# Nanobody design against a Thiotrichaceae helix-turn-helix protein

The target is a helix-turn-helix domain containing protein from Thiotrichaceae.

Target sequence: MKFAQPIPEEIRVTLQEMYMNHPTFRCRQRAQAILLSTRGFTLAELWSILDVRRDAISEWLDRWEHEGLLGLYDRPRSGCPRIYTEAEVALLKTLVDEEPRQIKTAQTKLADLTQKVASTSTLKRLLKKSSTTSGSGCVTH

Starting nanobody (both chains are numbered sequentially, without an antibody scheme): QVQLVESGGGLVQAGGSLRLSCAASGSISNSLLTGWYRQAPGKQRELVAAILSNGKLNYADSVKGRFTLSRDNAKNTVYLQMNSLKPEDTAVYYCNVESKGDYWGQGTQVTVSS

Co-folded model of the target and the binder:
Amino acid sequence: MKFAQPIPEEIRVTLQEMYMNHPTFRCRQRAQAILLSTRGFTLAELWSILDVRRDAISEWLDRWEHEGLLGLYDRPRSGCPRIYTEAEVALLKTLVDEEPRQIKTAQTKLADLTQKVASTSTLKRLLKKSSTTSGSGCVTH
Amino acid sequence: QVQLVESGGGLVQAGGSLRLSCAASGSISNSLLTGWYRQAPGKQRELVAAILSNGKLNYADSVKGRFTLSRDNAKNTVYLQMNSLKPEDTAVYYCNVESKGDYWGQGTQVTVSS
């Protein structure tokens, strides 16, 4: 059975701060996994609680053991990032609910709040829960 | 500082029930983990049941279906209802709250006779 090793108090506090306050959801989730593993949660319990694949938890524990805190951050990768995070999509929905007939108003407010610009067509697609791709597209190279 | 006081332990025959209580001196609603560990003589302390910050409950396989964890945030109290007790459940049970601090109670003895 694989577990994170016991950790000193300073490291525990650092992981708690990362879990509570880090802006990246996946980094918060990895910190949570490490903290719970030091508290006796098994791989099976963690993948169930966190709703992730079992091999992801084992990988996170390996990265923690070998790299410490650096292992909990996202690695650089090439790929197609989405234009908006889930939190930013939720913000868009709120702005549209306030003025449903004024998508350009929501577009402007969202651009000011996120520093990202998207067409009204992109925003309309994001508001449809069946959309699978942002309007900015993917860089395939 | 959060202080934790356990109660409800004791001696019970196999098949019986006990209800453990843990009263906290401060709010426990925002903790990473609130729950119970146990330690039998000569064994390492093990997780029994926990409620997490997202409200999900977690039980050790050995107690699943027999033990029920609940929390009363207004009273800052967590409960462990233990049913169908077995001699293997004999241990000192510790209340734990992990948040910015890691807080433990003094423990309460549970003894299950055959």

All structures and binding effects described here are computed predictions, not measurements.

Variant 1. The change Leu52→Gln is made in CDR2 of the starting nanobody, which is the initial reference. Leu52 packs against target Leu36 and Ile49. It would seem that the change leaves predicted affinity far lower, and the reference is kept. No reliable binding pose emerges. A polar amide is probably a poor partner for two aliphatic side chains, which offer it no hydrogen bonds.

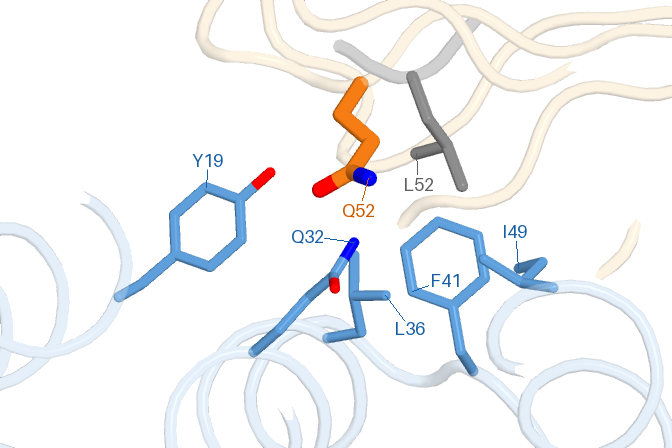
Leu52→Gln near target Leu36, Phe41 and Ile49, with the old side chain in gray, the new one in orange and target residues in blue. Each close-up shows one of several predicted models, with close polar atoms joined by dashes; a bond that most other predictions lack is treated as absent in the text.

Variant 2. Asp102→Arg reverses the charge of a CDR3 residue that forms a salt bridge with target Arg39. Carrying this change, the binder is predicted to interact much more weakly than the reference, which stays in place. The model cannot position the variant with confidence. The likely cause is that an attraction to Arg39 becomes a repulsion.

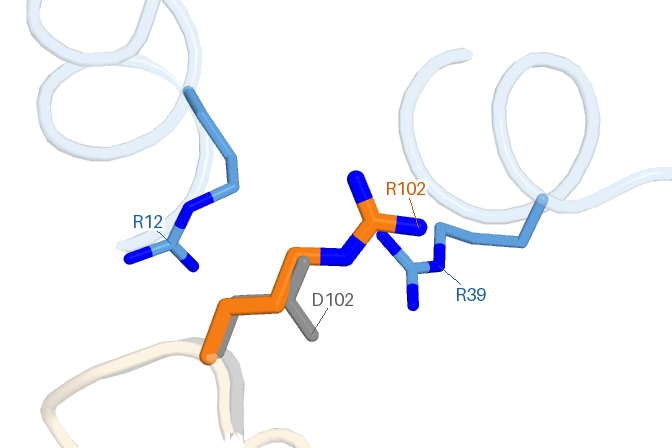
Asp102→Arg, overlaid on the reference pose, with target Arg12 and Arg39.

Variant 3. Asp102→Glu lengthens the same salt-bridging side chain by one methylene and keeps its charge. Following this change, the binder is expected to hold the target less tightly, so Asp102 remains. The loss is smaller than with arginine, although the pose is again uncertain. Negative charge alone appears insufficient, and the shorter aspartate may place its carboxylate better against target Arg39.

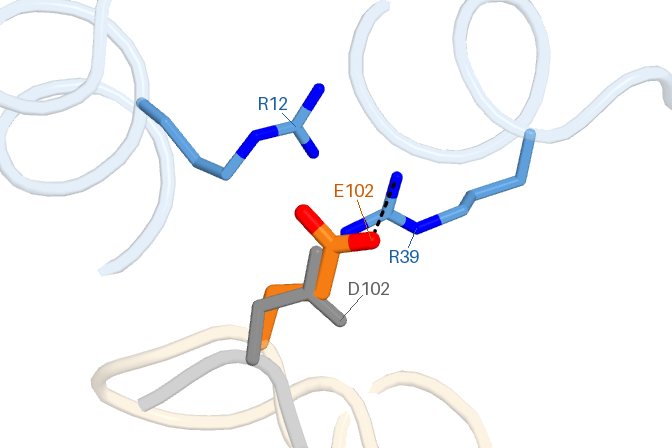
Asp102→Glu beside target Arg12 and Arg39.

Variant 4. Glu98→Leu replaces a CDR3 residue that forms salt bridges with target Arg12 and Arg39, lies against Arg39 and hydrogen-bonds to Gln16. Introducing leucine is predicted to raise binding greatly, and this variant becomes the reference. Leu98 packs against both arginines. The glutamate's polar bonds are gone, as are binder Lys100's salt bridge with target Glu17 and binder Leu32's contact with target Leu36. Arginine has a long hydrocarbon stem, and covering it with a nonpolar group may be worth more than salt bridges that require stripping water from a carboxylate.

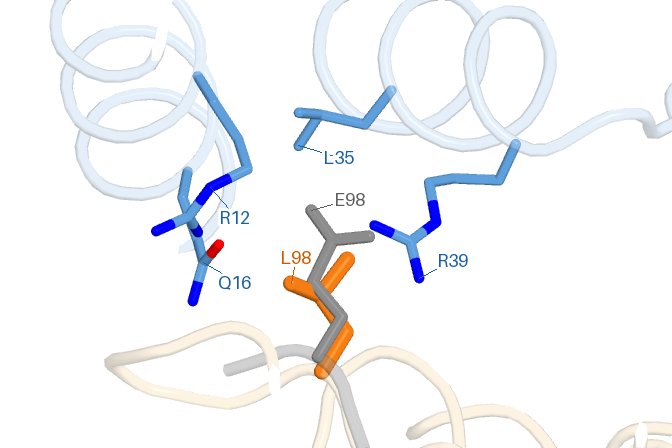
Glu98→Leu among target Arg12, Gln16, Leu35 and Arg39.

Variant 5. Tyr59→Arg alters a CDR2 residue that only grazes target Glu45. It would seem that the change leaves modelled affinity much lower, and it is dropped. Arg59 is just as marginal a neighbor of Glu45 and gains no salt bridge. The contacts do not explain the loss.

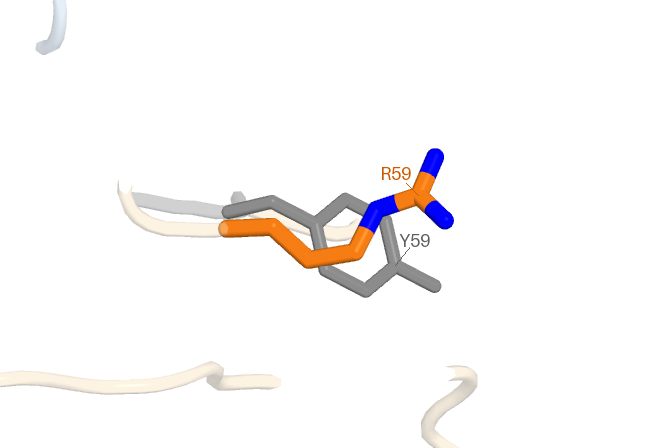
Tyr59→Arg, with no target residue close enough to be drawn.

Variant 6. Leu98→Gln puts an amide where the binder's leucine rests on target Arg12 and Arg39. With glutamine, the computed interaction is far weaker than that of the reference, which keeps Leu98. Gln98 touches and hydrogen-bonds to Arg39 but no longer packs on Arg12. Elsewhere, binder Leu32 regains target Leu36 and the binder's Ser99 backbone bonds to Arg12, while binder Asn58 loses its hydrogen bond to target Glu45. The new hydrogen bonds apparently cannot replace nonpolar packing at position 98.

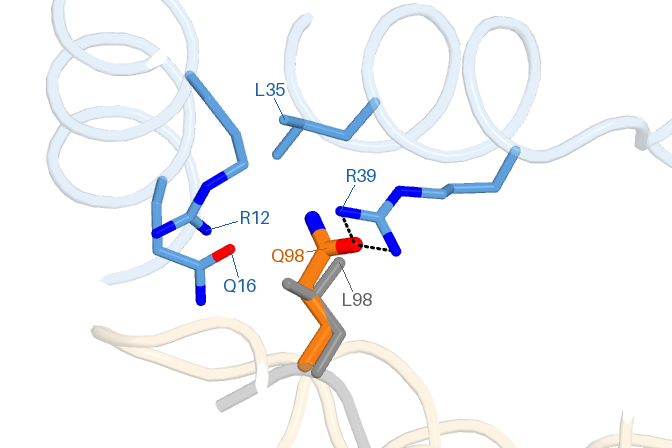
Leu98→Gln with target Arg12, Gln16, Leu35 and Arg39.

Variant 7. Ala50→Met enlarges a small CDR2 residue that makes only faint contact with target Phe41. Following this change, the binder is predicted to bind far less tightly, and alanine is retained. No dependable pose is found. Binder Leu47, Leu33 and Asn58 already surround Phe41, so there may be no room for a methionine.

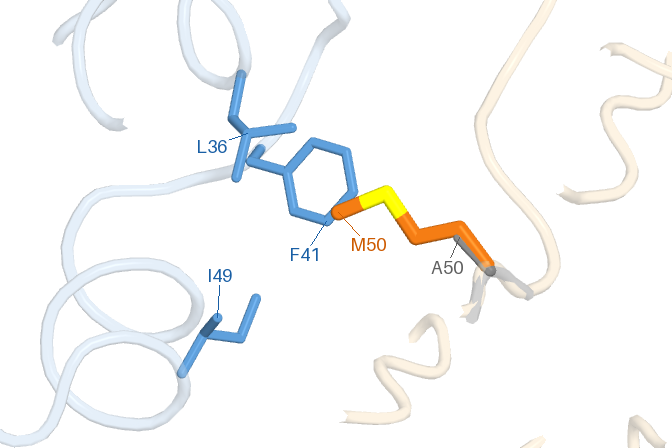
Ala50→Met, overlaid on the reference pose, with target Leu36, Phe41 and Ile49.

Variant 8. Leu33→Lys changes a CDR1 residue that lies against target Arg39 and Phe41. Introducing lysine is expected to lower binding sharply, so the reference is unchanged. The complex cannot be modelled with confidence. A positive charge next to Arg39 is probably unfavorable, as is burying that charge against Phe41.

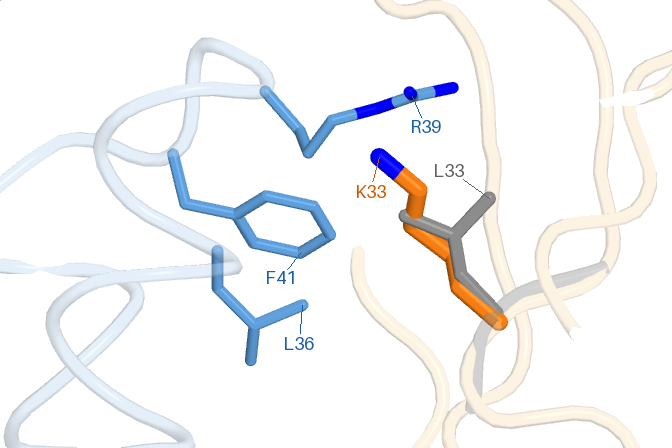
Leu33→Lys, overlaid on the reference pose, with target Leu36, Arg39 and Phe41.

Variant 9. Leu33→Met places an unbranched, uncharged side chain at the same contact with target Arg39 and Phe41. It would seem that methionine leaves predicted affinity higher, and the new reference carries Glu98→Leu + Leu33→Met. Met33 touches the same two residues, while the binder's Lys100 backbone loses its hydrogen bond to target Arg12. The partners alone do not account for the gain, but a flexible thioether may fit the arginine stem and aromatic ring more closely. Lysine is also long and flexible, which suggests that its charge was the difficulty.

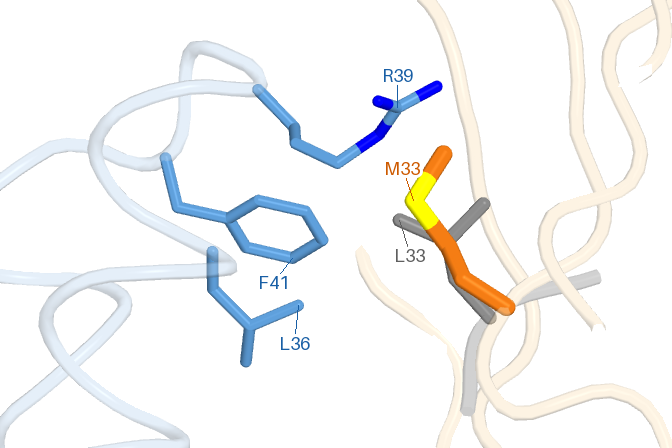
Leu33→Met with target Leu36, Arg39 and Phe41.

Variant 10. Asp102→Gln neutralizes a binder residue that now packs against target Arg12 as well as pairing with Arg39. Carrying glutamine, the binder forms a much weaker modelled interaction than the reference, and the change is discarded. Its pose is unreliable. Together with the arginine and glutamate variants, this suggests that position 102 needs both negative charge and short reach.

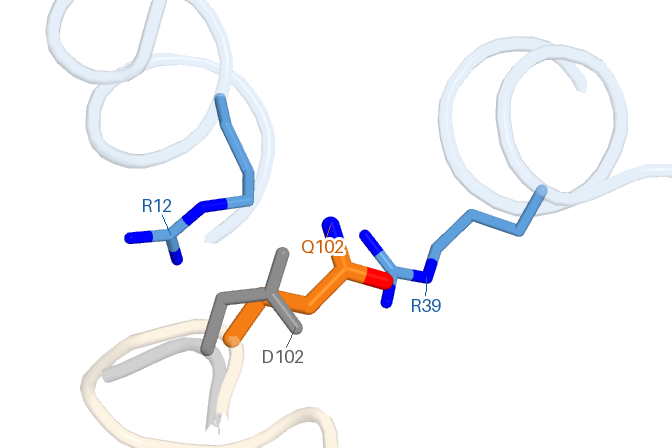
Asp102→Gln, overlaid on the reference pose, with target Arg12 and Arg39.

Variant 11. Leu98→Asn substitutes a polar side chain of similar shape for the leucine, which in the current reference contacts target Arg12, Gln16, Leu35 and Arg39. After this change, predicted binding is far weaker, and Leu98 stays. Asn98 keeps only Arg39, and framework Tyr37 of the binder stops packing on that arginine. Binder Leu32 picks up target Leu35, and the backbones of binder Ser99 and Lys100 bond to Arg12, without making up the loss. Leucine's outline seems of little use without its nonpolar surface.

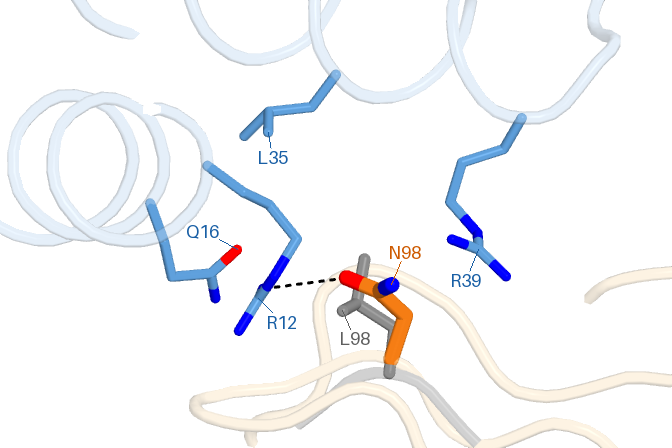
Leu98→Asn among target Arg12, Gln16, Leu35 and Arg39.

Variant 12. Leu32→Ser shortens a CDR1 residue that rests on Gln16, Tyr19 and Met20, along one face of a target helix. Introducing serine lowers computed binding substantially, so the reference stands. Ser32 hydrogen-bonds to Gln16 and still touches Tyr19 but does not reach Met20, and the binder's Lys100 backbone regains its bond to target Arg12. The small hydroxyl side chain probably leaves too much of this largely hydrophobic surface uncovered.

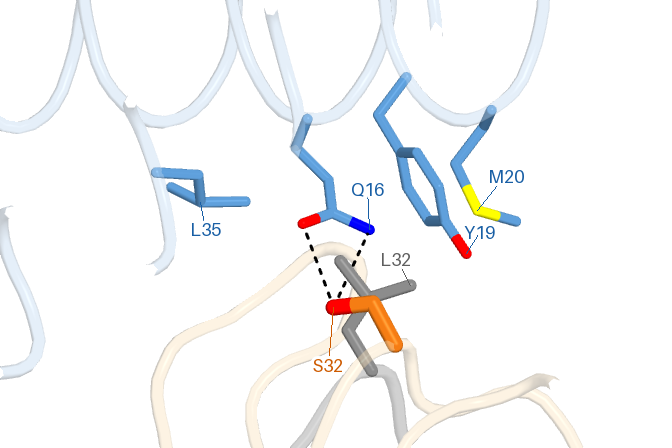
Leu32→Ser near target Gln16, Tyr19, Met20 and Leu35.

Variant 13. Ser53→Asp changes a CDR2 residue that hydrogen-bonds to target Tyr19 in the starting design but scarcely reaches it in the current reference. It would seem that aspartate leaves predicted affinity higher, and it joins Leu98 and Met33 in a new reference. Asp53 both hydrogen-bonds to Tyr19 and packs against it. Binder Asn58 loses its hydrogen bond to target Glu45, and binder Asp102 its packing on target Arg12. A carboxylate reaches farther than serine's hydroxyl and is a good acceptor for a phenol, which plausibly outweighs those losses.

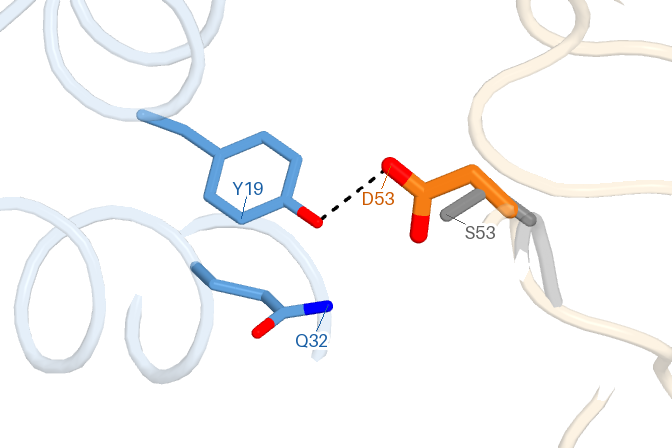
Ser53→Asp with target Tyr19 and Gln32.

Variant 14. Leu98→Ile moves the branch point of the binder side chain that touches target Arg12, Gln16, Leu35 and Arg39. Carrying isoleucine, the binder is predicted to interact far more weakly than the reference, so leucine is kept. Ile98 contacts only Arg39. Binder Leu32 also loses target Gln16 and Met20, and binder Met33 loses Arg39, although the Asn58, Lys100 and Asp102 contacts with target Glu45 and Arg12 return. Hydrophobicity is apparently not enough, and branching next to the backbone may disturb how both CDR3 and CDR1 sit.

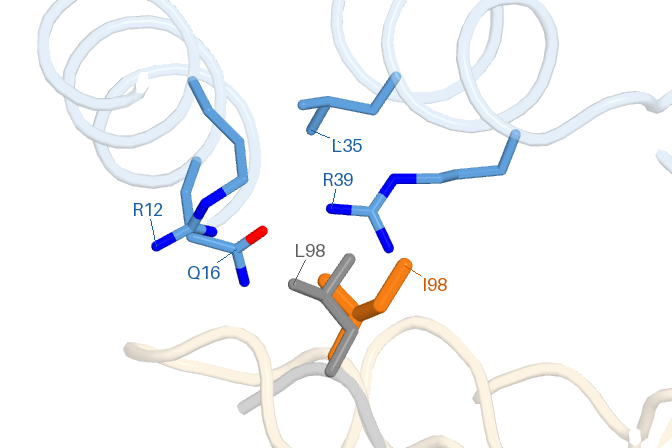
Leu98→Ile among target Arg12, Gln16, Leu35 and Arg39.

Variant 15. Leu32→Phe puts an aromatic ring where the binder's leucine covers target Gln16, Tyr19 and Met20. Following this change, the binder is expected to bind about as tightly as the reference, which retains Leu32. Phe32 keeps Tyr19 and trades the other two for target Gln32, Leu35 and Leu36. The binder's Lys100 backbone bonds to target Arg12, while binder Lys56 stops packing on target Ile49. Set beside serine, this suggests that the position needs nonpolar bulk but tolerates more than one shape.

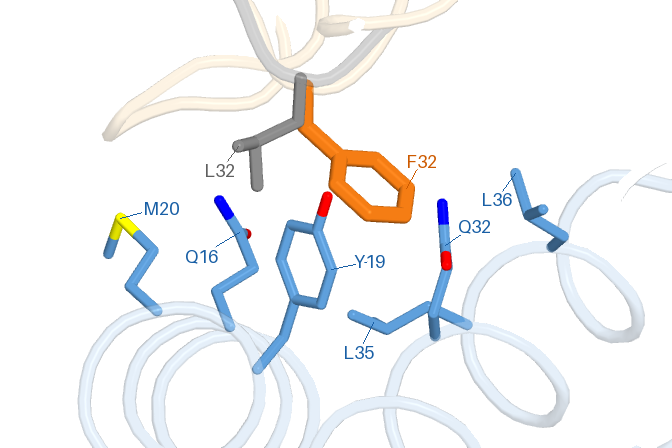
Leu32→Phe with target Gln16, Tyr19, Met20, Gln32, Leu35 and Leu36.

The best design is variant 13, carrying Leu33→Met + Ser53→Asp + Glu98→Leu. Its interface is modelled with confidence, and its predicted binding is far stronger than that of the starting nanobody.

Final sequence: QVQLVESGGGLVQAGGSLRLSCAASGSISNSLMTGWYRQAPGKQRELVAAILDNGKLNYADSVKGRFTLSRDNAKNTVYLQMNSLKPEDTAVYYCNVLSKGDYWGQGTQVTVSS

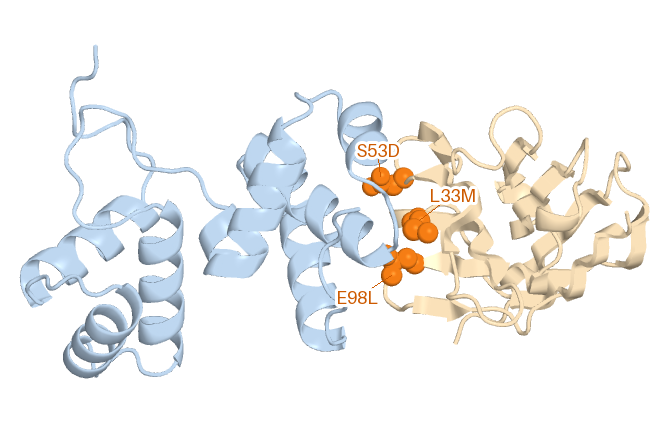
The final complex, with the target in pale blue, the binder in pale orange and side chains that differ from the start as orange spheres.

The predictions favor a binder that surrounds target Arg39 with both nonpolar and polar partners. Leu98 and Met33 pack against it, Asp102 supplies the salt bridge, Asn96 hydrogen-bonds to it and Tyr37 bonds to its backbone. Position 98 does best with leucine, which also reaches target Arg12, Gln16 and Leu35, and position 102 with aspartate.

Around target Leu36, Phe41 and Ile49, the model prefers leucine at binder position 52, methionine at 33 and a small residue at 50. Binder Leu47, Lys56 and Asn58 also contact this patch but remain untested. At target Tyr19, it favors leucine or phenylalanine at binder position 32 and aspartate at 53.

The changes predicted to be harmful are positive charge near Arg39, a longer or neutral residue at 102, polar side chains at 32, 52 or 98, isoleucine at 98, methionine at 50 and, for unclear reasons, arginine in place of Tyr59. Where a leucine already packs well, trading it for a hydrogen bond is not expected to pay.